A binder for this site has to cover leucine, isoleucine and proline side chains while accommodating the charged groups and exposed backbone that lie among them, on a surface assembled from helices, short strands and loops. The target is a Fic-like C-terminal domain-containing protein from Eubacteriales, and the binder is a 113-residue nanobody. The structures are models, and every statement about binding is a prediction drawn from a computed interface, with nothing measured.

Target sequence: MRLRFKRLVTCSWKSVFHWLPVETLIHERQNEYYEVLAVADKAADSTAFIEFMLRVIRDALRELIQTEQVREQVTEQVQRLMMALGSETLSAKELLERLRLKHRPTLSNNYLRPALELGLIEMTVPDKPNSSRQKYRAIKNIT

Starting nanobody: DVQLQASGGGSVQAGGSLRLSCVASQNINKINNMGWYRQVPGSQRERVALILILIGNYAGSVEGRFTISRDNAKNSIYLQMNNLKPEDSAVYYCRAYVGRDYWGQGTQVTVSS

This is the structural model for those sequences.
């Protein structure tokens, strides 16, 4: 039963495992993995191990879907914006110049709004979107 | 249009805890950019915490003390605020970005020393 947990879970996912970051997620939860495995072995009861593995699969699926959703929505324009912005805080005028764009609506519709939608950038004056002092900066990811 | 309803503010002594709630009028499953902002009168509205589907992002001044979470079944996000300081006193606003900004009404948090 205990070794069959691993086999059951692994066999069910053989075609899907190439797509899931299960090994990475187990590595991040390495202590819990060994604890639930040890408990299952000692008690001859697989419940804790099955629940742990189902949580890992759920989280791996969520990360995969989220990554693909973000990657598919990151256009070439948004990539150029992120490169032009770097770690700086820039106005729309400065971004127009760096991106070599002539039209403010092009910057807004194809660059700024998509990046804001994805949470990749933020406004410095978010409650006044049309402020003349408005600037934009990348959101630093913190785990 | 997305309507956001923030609640859970109040008065608390320094070191105390509060939990803010924000309920959206529609399904939030596909809203990538939601979060909490705060504002002291006379100052700019500032980011406190973002939730980008599954990943939290925090302002440095609240990191380790505040936790943002999402409950898609309840169309809600939350901000758990622990070890509150007088500097955390502000009106807290829930925000969602879906083509444009949508803001809640705000909820007052007051931390007395």
């Amino acid at each position: 039963m205990r070794l069959r947990f691993k086999r059951l879970v692994t066999c069910s996912w053989k075609s899907v495992f190439h797509w899931l970051p299960v090994e990475t997620l187990i590595h991040e939860r390495q202590n819990e993995y060994y604890e639930v495995l040890a408990v299952a072995d000692k008690a001859a009861d697989s419940t804790a191990f099955i629940e742990f593995m189902l949580r890992v699969i759920r989280d791996a699926l969520r990360e995969l879907i989220q990554t693909e959703q973000v990657r598919e929505q990151v256009t070439e324009q948004v990539q150029r914006l992120m490169m032009a912005l770097g770690s700086e805080t820039l106005s729309a005028k400065e971004l127009l110049e760096r991106l070599r764009l002539k039209h403010r609506p092009t910057l807004s519709n194809n660059y700024l709004r998509p990046a804001l939608e994805l949470g990749l950038i933020e406004m410095t004056v978010p409650d006044k979107p049309n402020s003349s002092r408005q600037k934009y900066r990348a959101i630093k990811n913190i785990t | 249009d997305v309507q956001l309803q923030a609640s859970g503010g109040g008065s608390v002594q320094a070191g105390g805890s509060l939990r803010l709630s924000c309920v959206a009028s529609q399904n939030i499953n596909k809203i990538n950019n939601m979060g909490w902002y705060r504002q002291v009168p006379g100052s700019q509205r500032e980011r406190v915490a973002l939730i980008l589907i599954l990943i939290g992002n925090y302002a440095g001044s609240v990191e380790g003390r505040f936790t943002i979470s999402r409950d898609n079944a309840k169309n809600s996000i939350y901000l758990q605020m622990n070890n509150l300081k007088p500097e955390d006193s502000a009106v807290y606003y829930c925000r969602a970005y879906v083509g444009r900004d949508y803001w809640g009404q705000g909820t007052q948090v007051t931390v007395s020393s």

Residues are numbered sequentially along each chain, without an antibody numbering scheme. At the outset, the nanobody's CDR1 and CDR3 meet the target around L116, E117 and G119, its CDR2 reaches R62, Q66, I139 and K140, and its framework rests against E122, P126 and D127. Each design is made from, and compared with, the best sequence so far, called the parent sequence. All swaps are in the binder.

The first design combines L54I in CDR2 with D101Y in CDR3. L54 lies against target R62, while D101 only grazes target M123 and P126. Following these swaps, the binder is predicted to bind more weakly. The model cannot place it with confidence, so contacts offer no explanation and neither swap can be singled out.

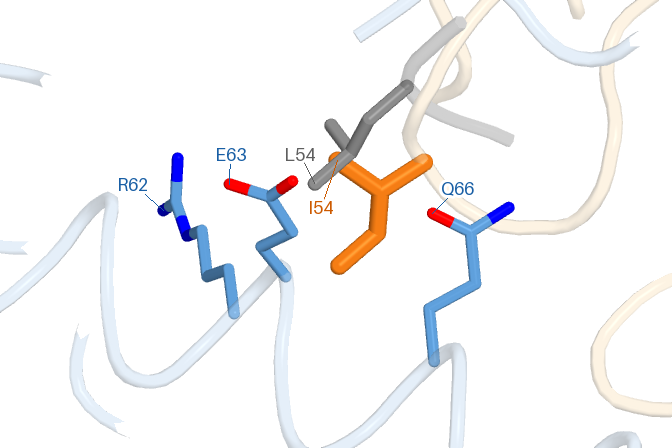
Position 54 in the L54I swap near target R62, E63 and Q66, with the old side chain gray, the new one orange and target residues blue. Only one of the repeated predictions is pictured each time, with dashes for its possible hydrogen bonds; a bond that most other predictions lack is treated as absent in the text.

The next swap is L52N, at a CDR2 leucine that brushes target L118 and G119. Predicted affinity improves. N52 lies against G119 and hydrogen-bonds to its backbone. Binder I53 leaves target Q66 to settle against L118, pairing with it backbone to backbone, and binder N32 gains a hydrogen bond to target Q73. The amide probably satisfies exposed backbone as leucine cannot, helping to seat the loop. L52N enters the parent sequence.

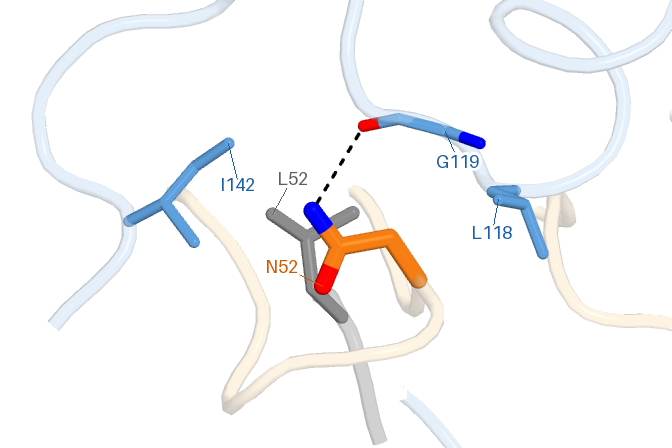
The L52N swap beside target L118, G119 and I142.

N33Q in CDR1 is then paired with V98I in CDR3. N33 hydrogen-bonds to the backbone of target L116 and rests on G119, whereas V98 skims target E117. The modelled grip loosens greatly. Q33 bonds to the backbone of both L116 and E117, and I98 makes no lasting contact, but the binder shifts, breaking the links from N32 to Q73 and from N52 to G119. The longer amide may find its partners only by displacing its neighbors, although V98I could contribute.

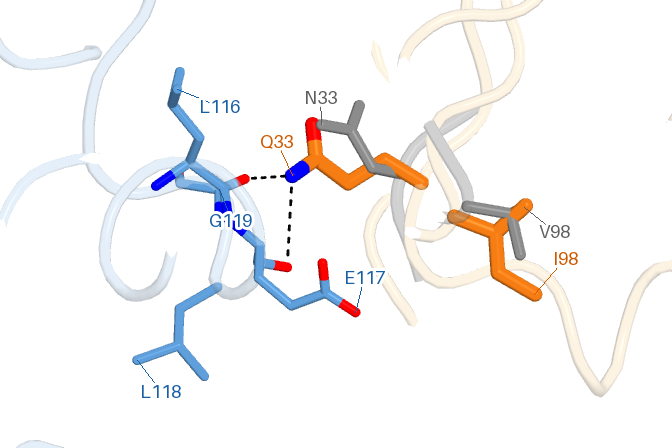
N33Q and V98I near target L116, E117, L118 and G119, with the old binder superimposed on the new pose.

Another design joins N33K to Y97I, replacing the asparagine that engages target L116 and G119 and the CDR3 tyrosine that covers target L116 and E117. If both are introduced, the prediction is severe impairment. No reliable binding geometry emerges. Altering both residues that hold L116 plausibly removes an anchor, but their shares cannot be separated.

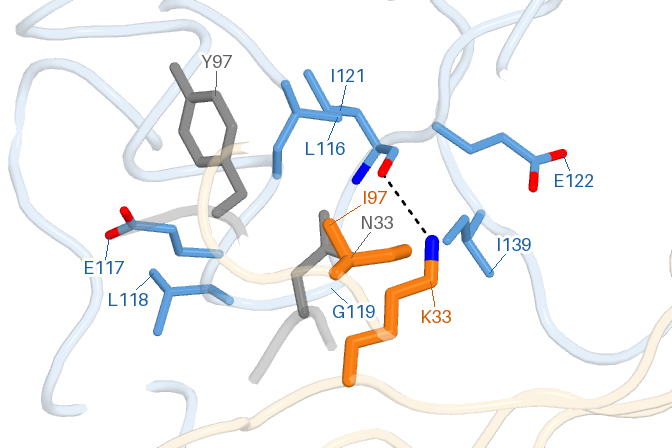
N33K and Y97I with target L116 to G119, I121, E122 and I139.

I55G and V98Y replace a CDR2 isoleucine lying against target T143 and the valine at the edge of target E117. With these swaps, the binder likely ranks above the parent sequence. The backbone of G55 hydrogen-bonds to target N141, and binder E63 comes to rest on target I142, while Y98 remains marginal to E117. Glycine may free the loop to approach the end of the target chain, though neither swap is tested alone. Both are carried forward.

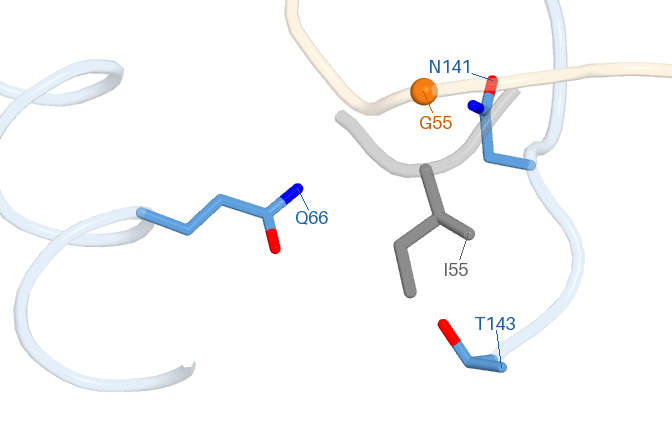
The I55G swap near target Q66, N141 and T143.

N33Y, on its own, puts an aromatic ring where the asparagine bonds to the target L116 backbone and touches G119. With it in place, predicted binding is far weaker than for the parent sequence. Y33 contacts G119 and I139, but the hydrogen bond is gone. Added surface evidently does not compensate for a short polar group fitted to the backbone.

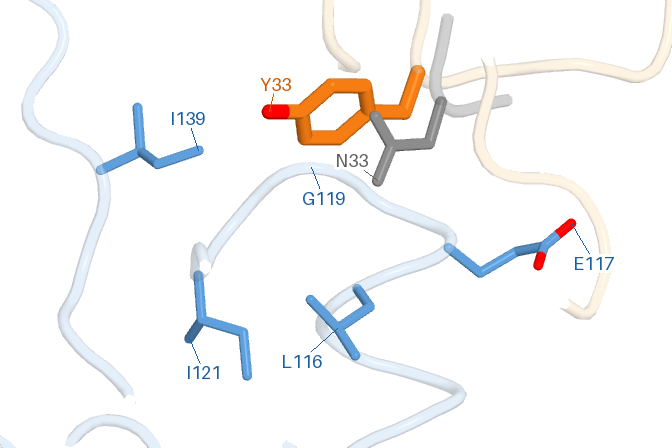
The N33Y swap among target L116, E117, G119, I121 and I139.

N52S is combined with G99R in CDR3. In the current parent sequence, N52 rests on target G119 and hydrogen-bonds to its backbone and to N141, while the G99 backbone bonds to target E117. Following the swaps, the binder is expected to bind about as strongly as before. S52 still touches G119 but makes neither bond, and binder L54 loses contact with N141. R99 preserves the E117 bond, which needs no particular side chain. Either both swaps are tolerated or their effects cancel, and neither is kept.

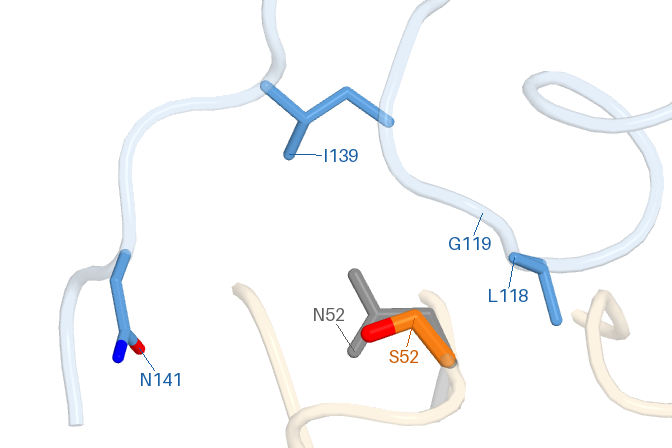
The N52S swap beside target L118, G119, I139 and N141.

Y98H changes the CDR3 residue that only skirts target E117. Predicted affinity is maintained. H98 forms a hydrogen bond to E117, but at so peripheral a position this probably just replaces a bond to water. The parent sequence retains Y98.

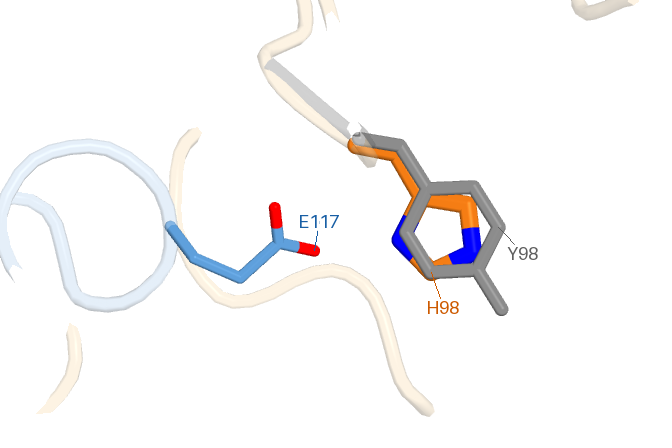
The Y98H swap next to target E117.

The following design carries N32T in CDR1 and N57H in CDR2. N32 now makes only glancing contact with target Q73 and E117 to G119, whereas N57 lies on target I139 and hydrogen-bonds to the K140 backbone. The computed grip loosens. T32 meets L118 and H57 touches I139 and N141, but the K140 bond disappears, as does the contact of binder L54 with N141. Losing the bond to the backbone is a plausible cause, though not an isolated one.

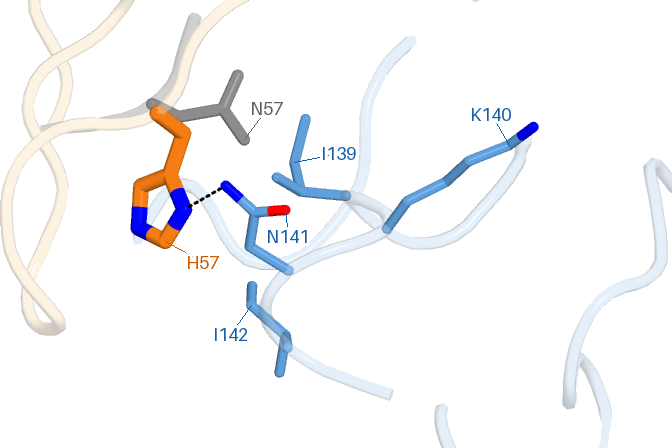
The N57H swap against target I139, K140, N141 and I142.

G99D and D101W both fall in CDR3, where G99 bonds through its backbone to target E117 and D101 sits loosely near target M123, P126 and P129. If the pair is introduced, a large impairment is predicted. W101 spreads over L116, M123 and P129, and binder N32 gains contact with target L118, yet D99 loses the E117 bond and merely brushes R113. Repulsion between D99 and E117, or displacement of the loop by the bulky indole, could account for this.

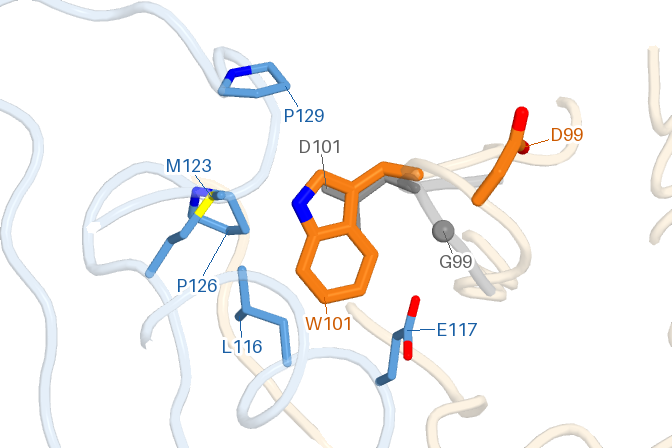
D101W and G99D with target L116, E117, M123, P126 and P129.

N33V with D101N replaces the asparagine bonded to the target L116 backbone and the aspartate lying near target P126. With these swaps, the binder likely ranks below the parent sequence. V33 touches L118, but its side chain cannot hydrogen-bond, and a new bond from N101 to the P126 backbone does not make up the deficit. Binder I53 and E63 also lose contact with target L120 and I142, respectively. The result fits a need for asparagine at 33, without separating the swaps.

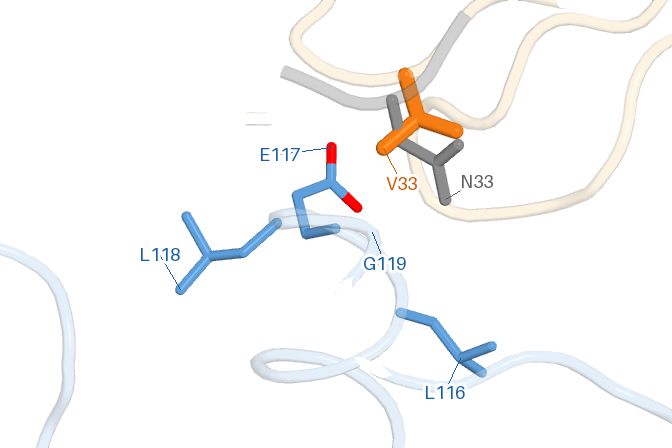
The N33V swap near target L116, E117, L118 and G119.

N32E places a charge where CDR1 lightly meets target Q73 and E117 to G119. With it in place, modelled binding is about the same as for the parent sequence, which stays unchanged. E32 remains at the fringe of Q73, E117 and L118, presumably free to turn its carboxylate toward solvent.

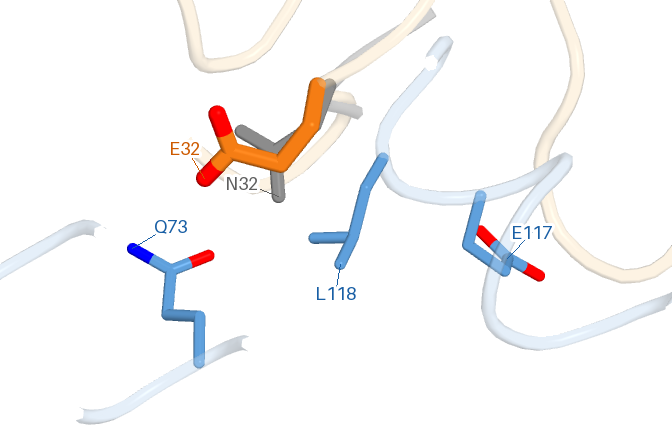
The N32E swap near target Q73, E117 and L118.

Y97H and Y98T replace adjacent CDR3 tyrosines, the first lying across target L116 and E117 and the second just reaching E117. Following these swaps, the binder is predicted to bind more weakly. H97 and T98 meet the same residues as their predecessors, while binder L54 loses target N141. The smaller side chains may cover this patch less fully.

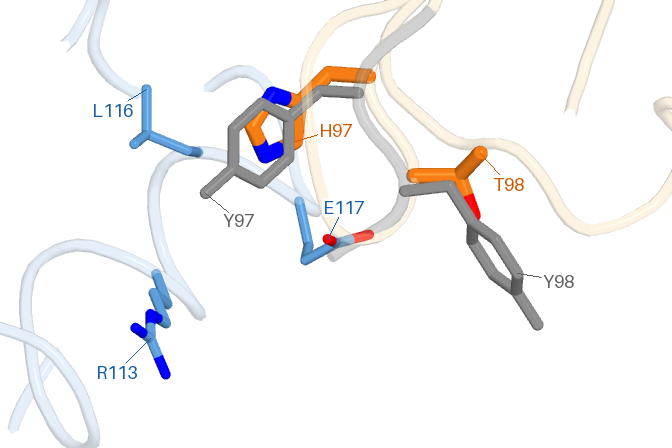
Y97H and Y98T beside target R113, L116 and E117.

Y97H is next made alone, changing only the ring that rests on target L116 and E117. Predicted affinity worsens. H97 keeps both contacts and adds a hydrogen bond to E117, while binder E63 loses target I142. This swap is therefore enough to cause a decline, and it suggests that the broad face of tyrosine is worth more here than an extra polar bond.

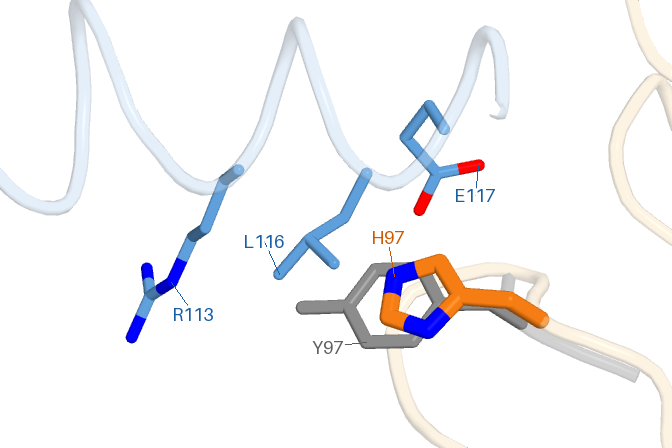
The Y97H swap with target R113, L116 and E117.

I53N makes polar a CDR2 residue that nestles against target V70, L118 and L120 and pairs with the L118 backbone. The computed grip stays about as it was. Of these contacts, N53 keeps only V70. Binder N52 no longer rests on target G119, and binder L54 trades target L120 and N141 for I142. The contacts do not explain why so much loss costs so little. I53 is retained.

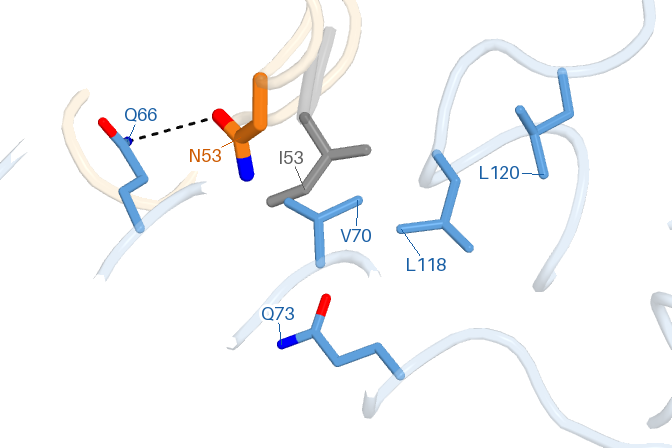
The I53N swap among target Q66, V70, Q73, L118 and L120.

N32D and Y97L alter the peripheral asparagine near target Q73 and L118 and the tyrosine over target L116 and E117. If both are introduced, impaired binding is predicted. D32 contacts L118, and L97 still meets L116 and E117. Since position 32 tolerates glutamate and position 97 already suffers with histidine, the loss of tyrosine is the likelier cause.

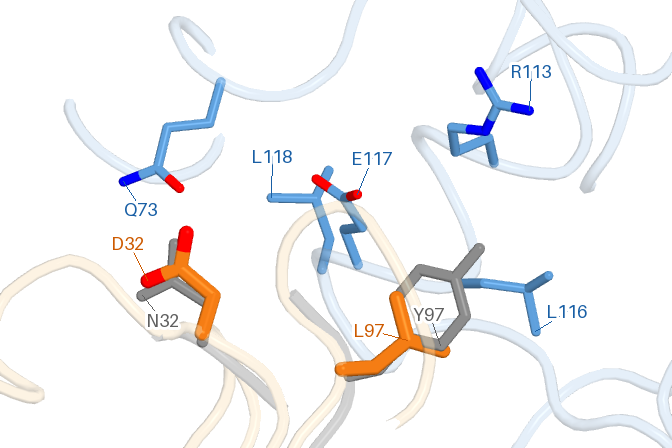
N32D and Y97L near target Q73, R113, L116, E117 and L118.

G99Y adds a large ring to the residue whose backbone bonds to target E117. With it, the binder likely ranks alongside the parent sequence. Y99 keeps that bond and adds a backbone bond to target R113, which binder Y97 now also touches. The position seems to have room for bulk, but the added contacts bring no clear benefit and G99 stays.

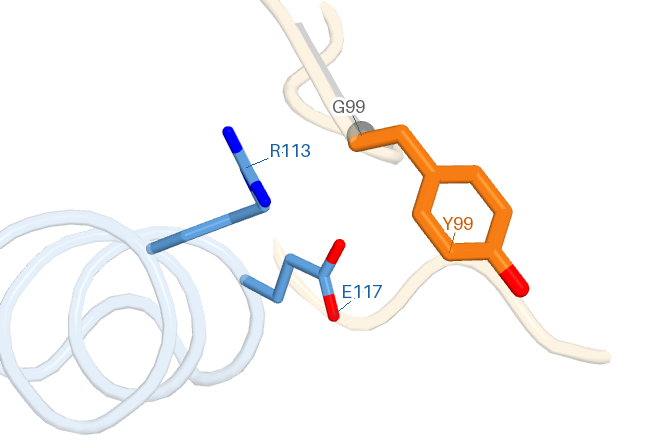
The G99Y swap beside target R113 and E117.

M34L is paired with D101P. M34 in CDR1 has no persistent contact with the target, and D101 hovers near target M123, P126 and P129. With both in place, predicted binding is stronger than for the parent sequence. P101 settles against P129, while L34 stays out of the interface. Proline may stiffen CDR3 and suit this nonpolar patch better than a carboxylate, although leucine could also help from within the nanobody fold. Both swaps are kept.

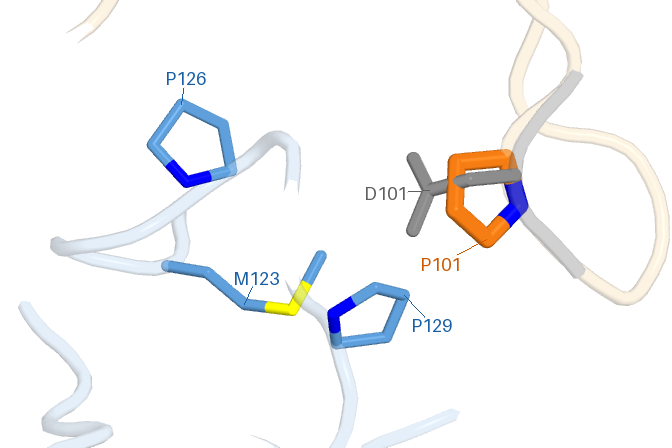
The D101P swap near target M123, P126 and P129.

This last design is the best overall. It carries M34L, L52N, I55G, V98Y and D101P, has a confidently modelled interface, and is predicted to bind far better than the starting nanobody.

Final sequence: DVQLQASGGGSVQAGGSLRLSCVASQNINKINNLGWYRQVPGSQRERVALINILGGNYAGSVEGRFTISRDNAKNSIYLQMNNLKPEDSAVYYCRAYYGRPYWGQGTQVTVSS

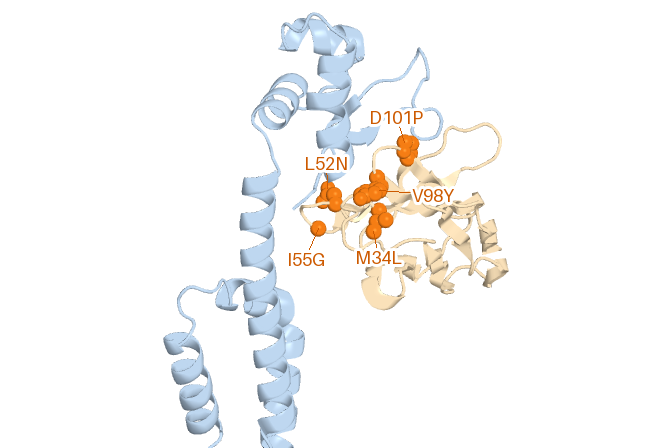
The final complex, with the target pale blue, the binder pale orange and the side chains that differ from the start shown as orange spheres.

The predictions favor a binder that meets this target's exposed backbone with short amides: N33 at target L116, N52 at G119 and N57 at K140. Position 33 appears the least forgiving, since every design that replaces its asparagine fares worse, whereas serine at 52 passes in combination with G99R. Position 97 favors tyrosine over target L116 and E117, and the backbone at 99 should keep its bond to E117. Glycine at 55 and proline at 101 are favored, each on the evidence of a paired swap.

Around these positions, binder L50 covers target I139, and I53 and L54 cover V70 and L120, although 53 tolerates asparagine. Framework Y37, R45 and W103 hold the target's P126 and D127 loop, and R47 forms a salt bridge with target E122; none of these framework residues is varied here. Positions 32 and 98 allow some latitude. The predictions argue against longer, aromatic or nonpolar replacements at 33, smaller side chains at 97, and aspartate at 99 together with tryptophan at 101. They also suggest that new contacts are worth little when they displace an existing bond to the target's backbone.